Engineer: The target is a bacterial anti-sigma factor antagonist.

Target sequence: MEITVKTVEHVTVFEIVGDIDGKTAPQVLENVKAEAPSGGKVLLDMSQVPYMSSAGLRVLLSIYRYVSGGHGSLVLTGLNEEIKDTMDMTGFLSQFTTCDTVAEGIQALSD

Starting minibinder: SDEIEELEEELIDLKEAIKIVKDRLKSGKPSPRRRKFLRDLARDFKREAEELEARIEEERRRQ

The two are predicted to dock like this:
Amino acid sequence: MEITVKTVEHVTVFEIVGDIDGKTAPQVLENVKAEAPSGGKVLLDMSQVPYMSSAGLRVLLSIYRYVSGGHGSLVLTGLNEEIKDTMDMTGFLSQFTTCDTVAEGIQALSD
Amino acid sequence: SDEIEELEEELIDLKEAIKIVKDRLKSGKPSPRRRKFLRDLARDFKREAEELEARIEEERRRQ
């Protein structure tokens, strides 16, 4: 798993490449804690994540709680249909703001 | 300690995940196949939470 961090229009963008599973999910949370400013706008770009396990579902909640606890905002972008269907079936999808693209996600966080 | 606080935060997240899945079981009217998937998922999260509770208790005894 590779994670690239950059700032675009005051949004901290985490580009995630690879599967999110029990071995890799903690790395996503650790990167957000290390790189996201307190009260910041956070975008997880998941367009290059082909698969996410149940460990990924839990870690997304951890990231949401961390960002919200610091009075920030979180958007997920680029969920593939399989991941989106799993998140919807489990009830997790409604817990998050999601957009199709990074550009849309940045716009959503700017409003 | 910092270690116990981190474990306790993780436990809170697991309990929230379990609640989301259980709420879906109650209100989602899932098919039998989806019901089994959700029950298995809740069981996996619950097992993970029990392991974490044990780690927290052990760490408290060491302090």

Analyst: All structures and binding outcomes here are computed predictions, not measurements.

Engineer: What does Arg34His, in the binder's second helix, do?

Analyst: It ranks about level with the start, which remains the parent sequence. Histidine rests against the target's Met89 just as arginine does, so this contact seems not to require arginine.

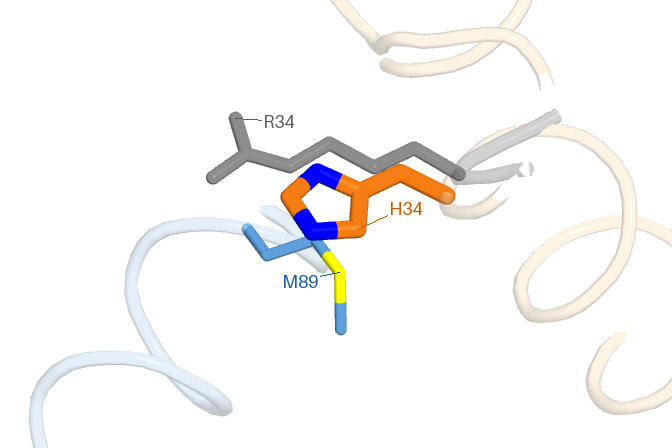
Arg34His beside target Met89, with the old side chain gray, the new one orange and the target's residues blue. Dashes in these pictures mark polar contacts in a single prediction; the description keeps to bonds found in a majority of the models.

Engineer: And Leu14Ala + Arg24Lys + Leu38Met, across both helices?

Analyst: That ranks better and becomes the parent sequence. Ala14 mostly gives up leucine's contact with target Arg58. Lys24 loses arginine's hydrogen bonds to the target backbone at Asp88 and Met89, and lies along Met89, Thr90 and Gly91. Met38 reaches target Met89 as well as Thr90. Broader packing on this patch may explain the gain, though no single edit can be credited.

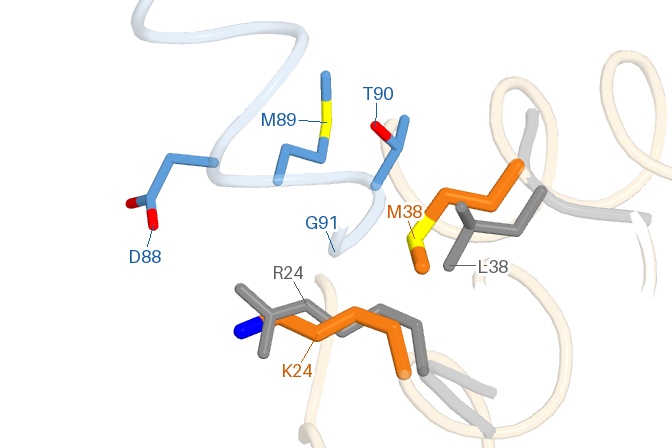
Arg24Lys and Leu38Met with target Asp88, Met89, Thr90 and Gly91.

Engineer: How does Asp13Tyr + Lys24Pro + Leu41Glu fare?

Analyst: It scores far below the parent, with no reliable binding pose. The parent's Asp13 hydrogen-bonds to target Ser62 and forms a salt bridge with Arg65, which tyrosine has no charge to sustain. Proline can disrupt the first helix, and Glu41 puts a charge where leucine meets target Ser54, Leu57 and Thr90. Any of these could be responsible.

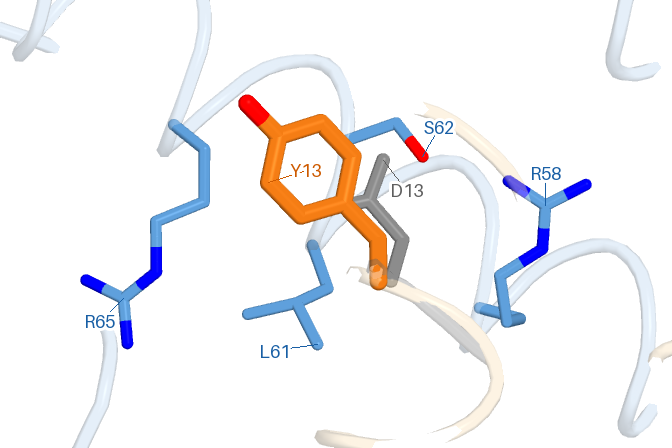
Asp13Tyr with target Arg58, Leu61, Ser62 and Arg65.

Engineer: What about Ile18Val, in the first helix?

Analyst: Predicted affinity is essentially unchanged, so the parent stays. Neither side chain touches the target consistently, which probably explains why trimming a carbon matters so little.

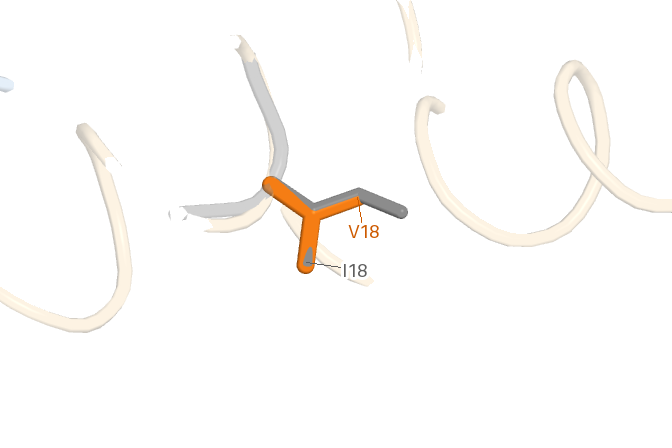
Ile18Val, with no target residue near enough to draw.

Engineer: And Glu9Gln + Arg34Tyr + Met38Phe?

Analyst: The variant ranks far worse, and the model cannot place it with confidence. Gln9 lacks the charge behind glutamate's salt bridge to target Arg65. Rigid rings also replace flexible side chains beside target Met89 and may crowd it, but these effects cannot be separated.

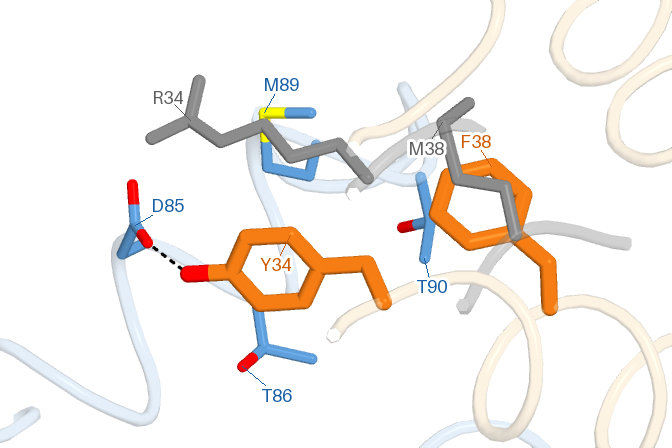
Met38Phe and Arg34Tyr with target Asp85, Thr86, Met89 and Thr90.

Engineer: What happens with Lys29Gly, in the loop between the helices?

Analyst: It scores below the parent. Neither residue has a steady target contact, although the binder's Phe37 loses touch with target Thr90. Glycine might loosen the loop that positions the helices, but the contacts give no direct explanation.

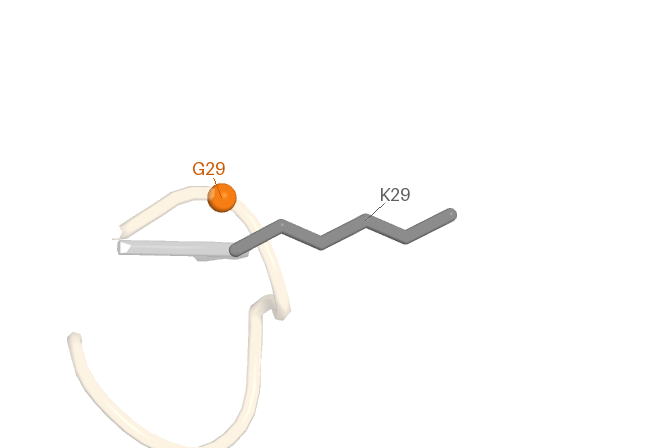
Lys29Gly, with no target residue close enough to show.

Engineer: And Glu48Asp, in the second helix?

Analyst: Predicted affinity rises, and this variant is the new parent sequence. Both acids lie against target Arg58 and form a salt bridge with it, while the binder's Phe45 now loses contact with that arginine. Aspartate is one carbon shorter and may hold the charge pair with less flexibility, though the contacts alone do not explain the gain.

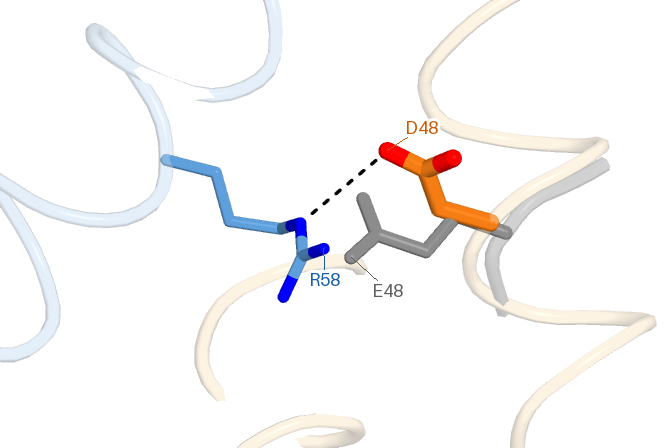
Glu48Asp beside target Arg58.

Engineer: What does Asp13Glu do in the first helix?

Analyst: It ranks worse. Glutamate keeps the hydrogen bond to target Ser62 and the salt bridge to Arg65. New salt bridges appear elsewhere, but the one from binder Glu10 to target Arg58 disappears. The longer side chain may unsettle the neighboring charge pairs, even though its own charge is the same.

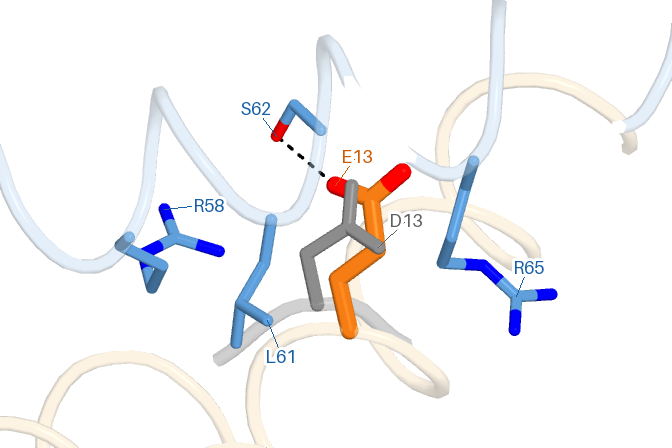
Asp13Glu with target Arg58, Leu61, Ser62 and Arg65.

Engineer: And Glu16Lys, a turn further along?

Analyst: By the model, it is far less likely to bind. The pose shifts, with position 16 moving from target Leu61 to Phe92. The binder's Asp13 lets go of target Ser62, and its Ile20 leaves target Leu61. A positive charge may be unwelcome on a binder face that meets the target's arginines.

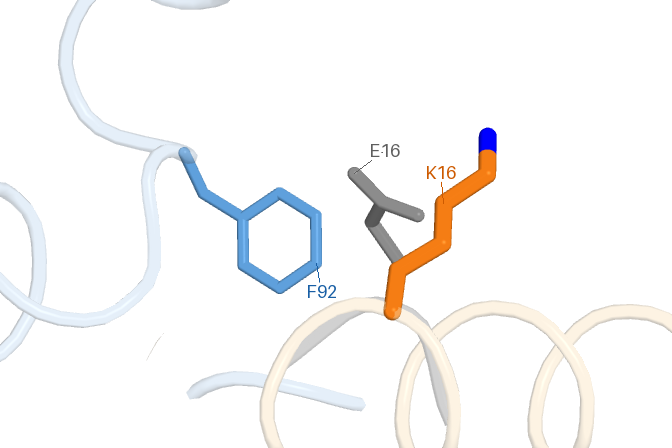
Glu16Lys with target Phe92, the old binder laid onto the new pose.

Engineer: How about Asp13Glu + Val21Leu + Phe37Lys?

Analyst: Predicted affinity falls. Glu13 keeps the salt bridge to target Arg65 but loses Ser62. Leu21 sits against target Met89 and Thr90, where valine only grazes Thr90 and Phe92. Lys37 gives up target Thr90 while gaining salt bridges to Glu82 and Asp85 and a hydrogen bond to Thr86. Meanwhile, binder Glu16 and Ile20 both leave target Leu61, so the new polar contacts may not repay the lost packing.

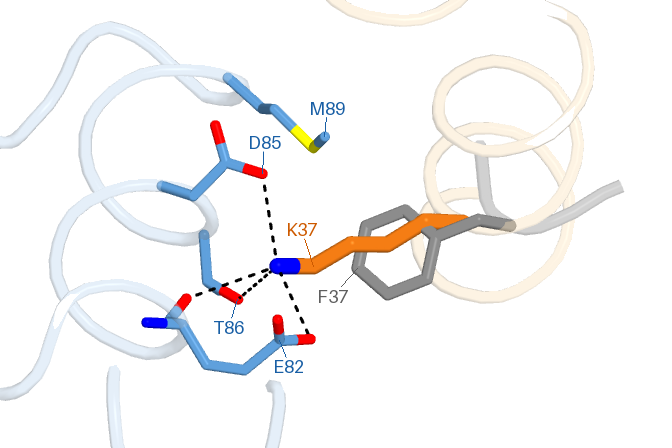
Phe37Lys with target Glu82, Asp85, Thr86 and Met89, the old binder laid onto the new pose.

Engineer: And Glu9Gln + Lys24Val + Phe45Gln?

Analyst: That scores far below the parent and yields no trustworthy pose. The parent's Phe45 covers target Ser54, Leu57 and Phe92, a largely hydrophobic surface that polar glutamine probably suits poorly. However, the variant also removes the charge facing target Arg65 and shortens the side chain lying along target Met89 to Gly91, so the cause is unresolved.

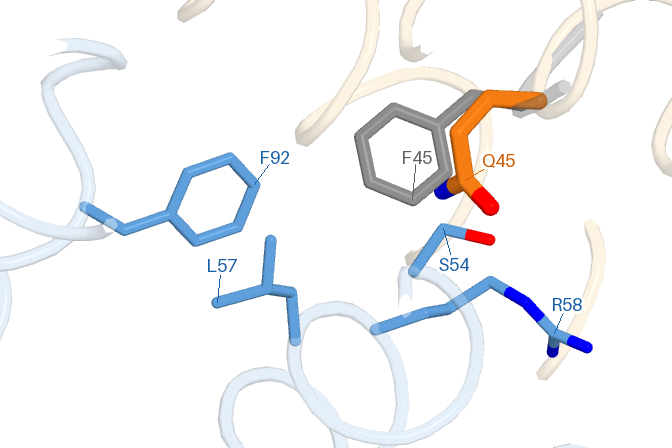
Phe45Gln with target Ser54, Leu57, Arg58 and Phe92, the variant laid onto the earlier design's pose.

Engineer: What does Phe37Lys do alone?

Analyst: It ranks worse than the parent. The ring spans target Thr86, Met89 and Thr90, whereas lysine touches only Met89 and makes no salt bridges this time. Both variants with Lys37 lose ground, suggesting that this site prefers a broad nonpolar side chain.

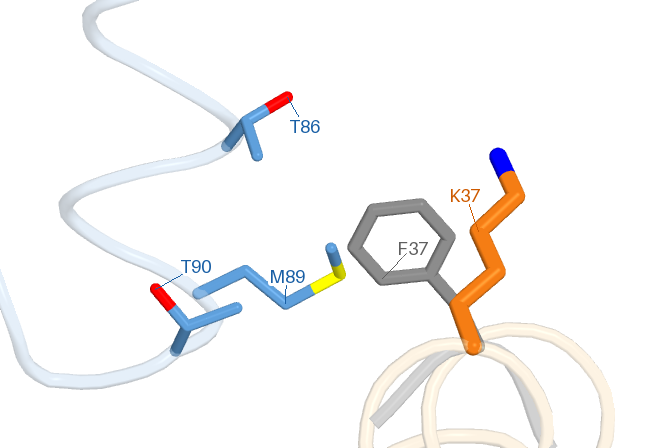
Phe37Lys with target Thr86, Met89 and Thr90.

Engineer: And Glu16Ile + Ala17Gly + Phe45Glu?

Analyst: Predicted affinity falls sharply, and no dependable pose emerges. In the parent, Glu16 touches target Leu61, while Ala17 and Phe45 both meet target Phe92. Glycine removes a methyl group and tends to weaken helices, and Glu45 brings a charge to a hydrophobic patch. Either could hurt, as could losing the acid at position 16.

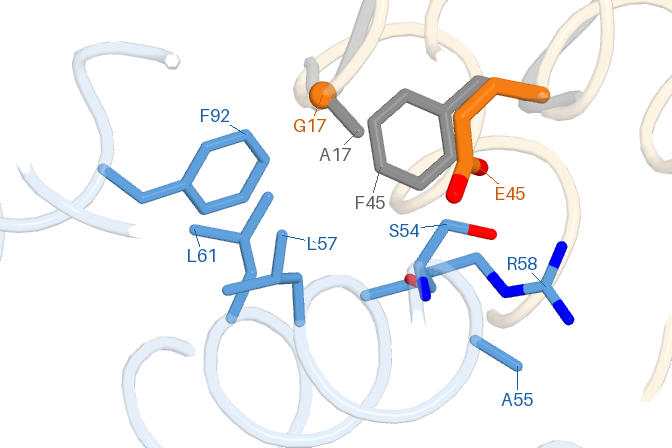
Phe45Glu and Ala17Gly with target Ser54, Leu57, Arg58, Leu61 and Phe92.

Engineer: How does Ala14Met + Met38Ile + Leu41Met fare?

Analyst: It ranks far worse. Met14 lies against target Arg58, which alanine only brushes, and positions 38 and 41 keep the same target partners. The binder's Phe45 loses target Leu57, but such modest changes hardly explain so large a drop. Side-chain shape may matter here as well as hydrophobicity.

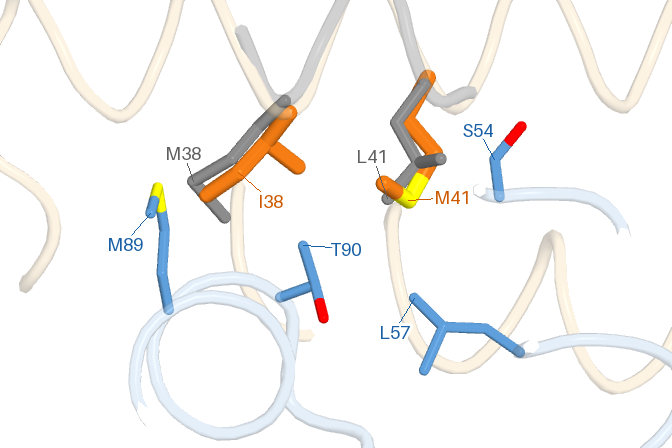
Leu41Met and Met38Ile with target Ser54, Leu57, Met89 and Thr90.

Engineer: What about Asp13Asn + Val21Trp + Asp48Glu?

Analyst: The model finds it much less likely to bind and cannot settle on a pose. Asn13 lacks the charge that pairs with target Arg65, and Trp21 adds considerable bulk near target Thr90 and Phe92. Glu48 undoes the earlier favorable edit beside target Arg58. Each may contribute.

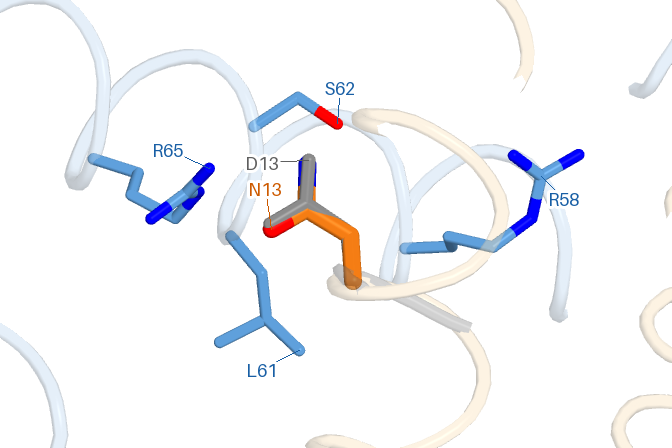
Asp13Asn with target Arg58, Leu61, Ser62 and Arg65, the variant laid onto the earlier design's pose.

Engineer: And Glu10Met, in the first helix?

Analyst: It scores below the parent. Glutamate forms a salt bridge with target Arg58, while neutral methionine only skims that residue. Nothing else changes in the contacts, so the lost charge pair is the likely cause.

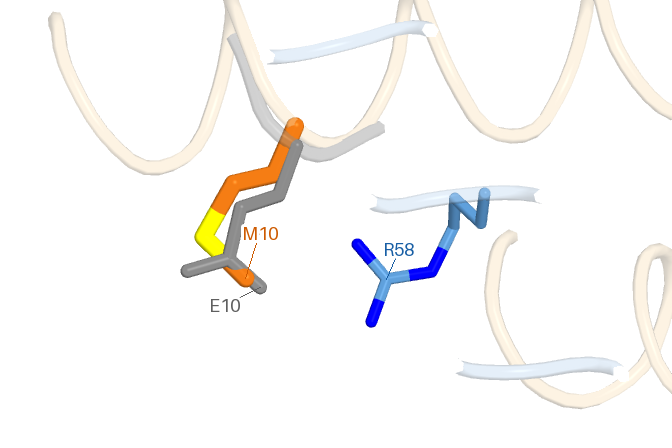
Glu10Met beside target Arg58.

Engineer: What does Lys24Met do?

Analyst: Predicted affinity falls steeply. Lysine runs along target Met89, Thr90 and Gly91, but methionine keeps only Thr90, which the binder's Phe37 now stops touching. A target helix ends here, and its exposed backbone carbonyls may favor a positive charge. That inference also fits the starting arginine's hydrogen bonds and the poor variants containing proline or valine at this position.

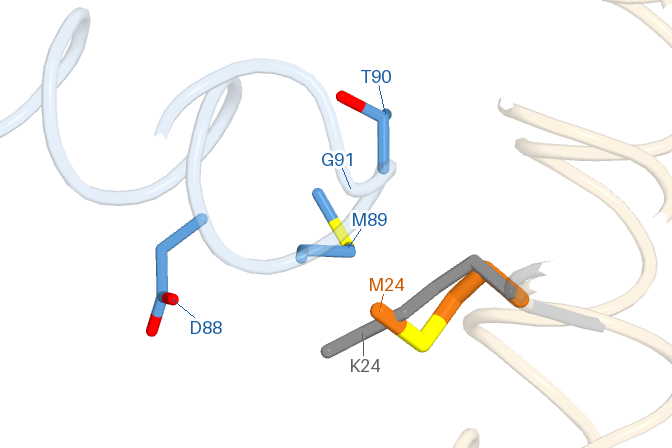
Lys24Met with target Asp88, Met89, Thr90 and Gly91.

Engineer: Which design is best overall?

Analyst: The one carrying Leu14Ala + Arg24Lys + Leu38Met + Glu48Asp. It ranks far better than the start, and its interface is predicted with confidence.

Final sequence: SDEIEELEEELIDAKEAIKIVKDKLKSGKPSPRRRKFMRDLARDFKRDAEELEARIEEERRRQ

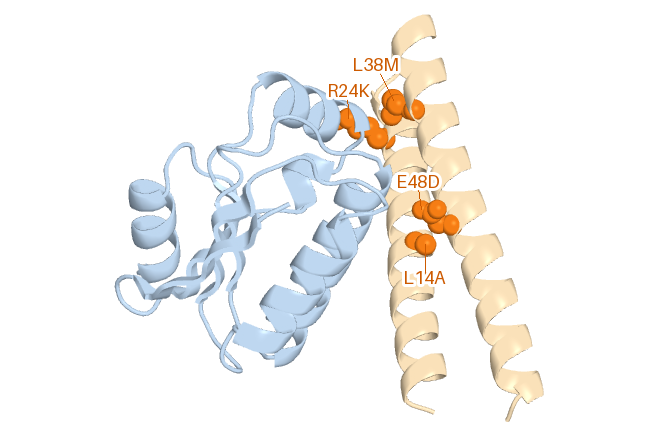
The final complex, with the target pale blue, the binder pale orange and side chains that differ from the start as orange spheres.

Engineer: So what does this target want from a binder?

Analyst: The predictions favor a hydrophobic center with acids along one side. In the center, binder Ala17, Ile20, Leu41 and Phe45 cover the target surface around Leu57, Leu61 and Phe92. Beside them, aromatic Phe37 and flexible Met38 on the binder meet target Met89 and Thr90. Binder position 24 appears to need a long, positively charged side chain, with lysine strongly preferred to methionine.

The binder's acids face the target's arginines: Glu10 and Asp48 pair with Arg58, and Glu9 and Asp13 with Arg65. Length matters as well as charge, since aspartate ranks above glutamate at both 13 and 48. There is some freedom elsewhere, with valine tolerated at binder position 18 and histidine at 34.

The predictions argue against lysine at binder positions 16 or 37, removing the charge at 10 or 24, and glycine at loop position 29. Polar residues at 41 or 45 and reshuffled hydrophobic side chains at 14, 38 and 41 also look unfavorable, though that evidence comes only from combined edits. New salt bridges do not appear worth having when they come at the cost of the existing packing or charge pairs.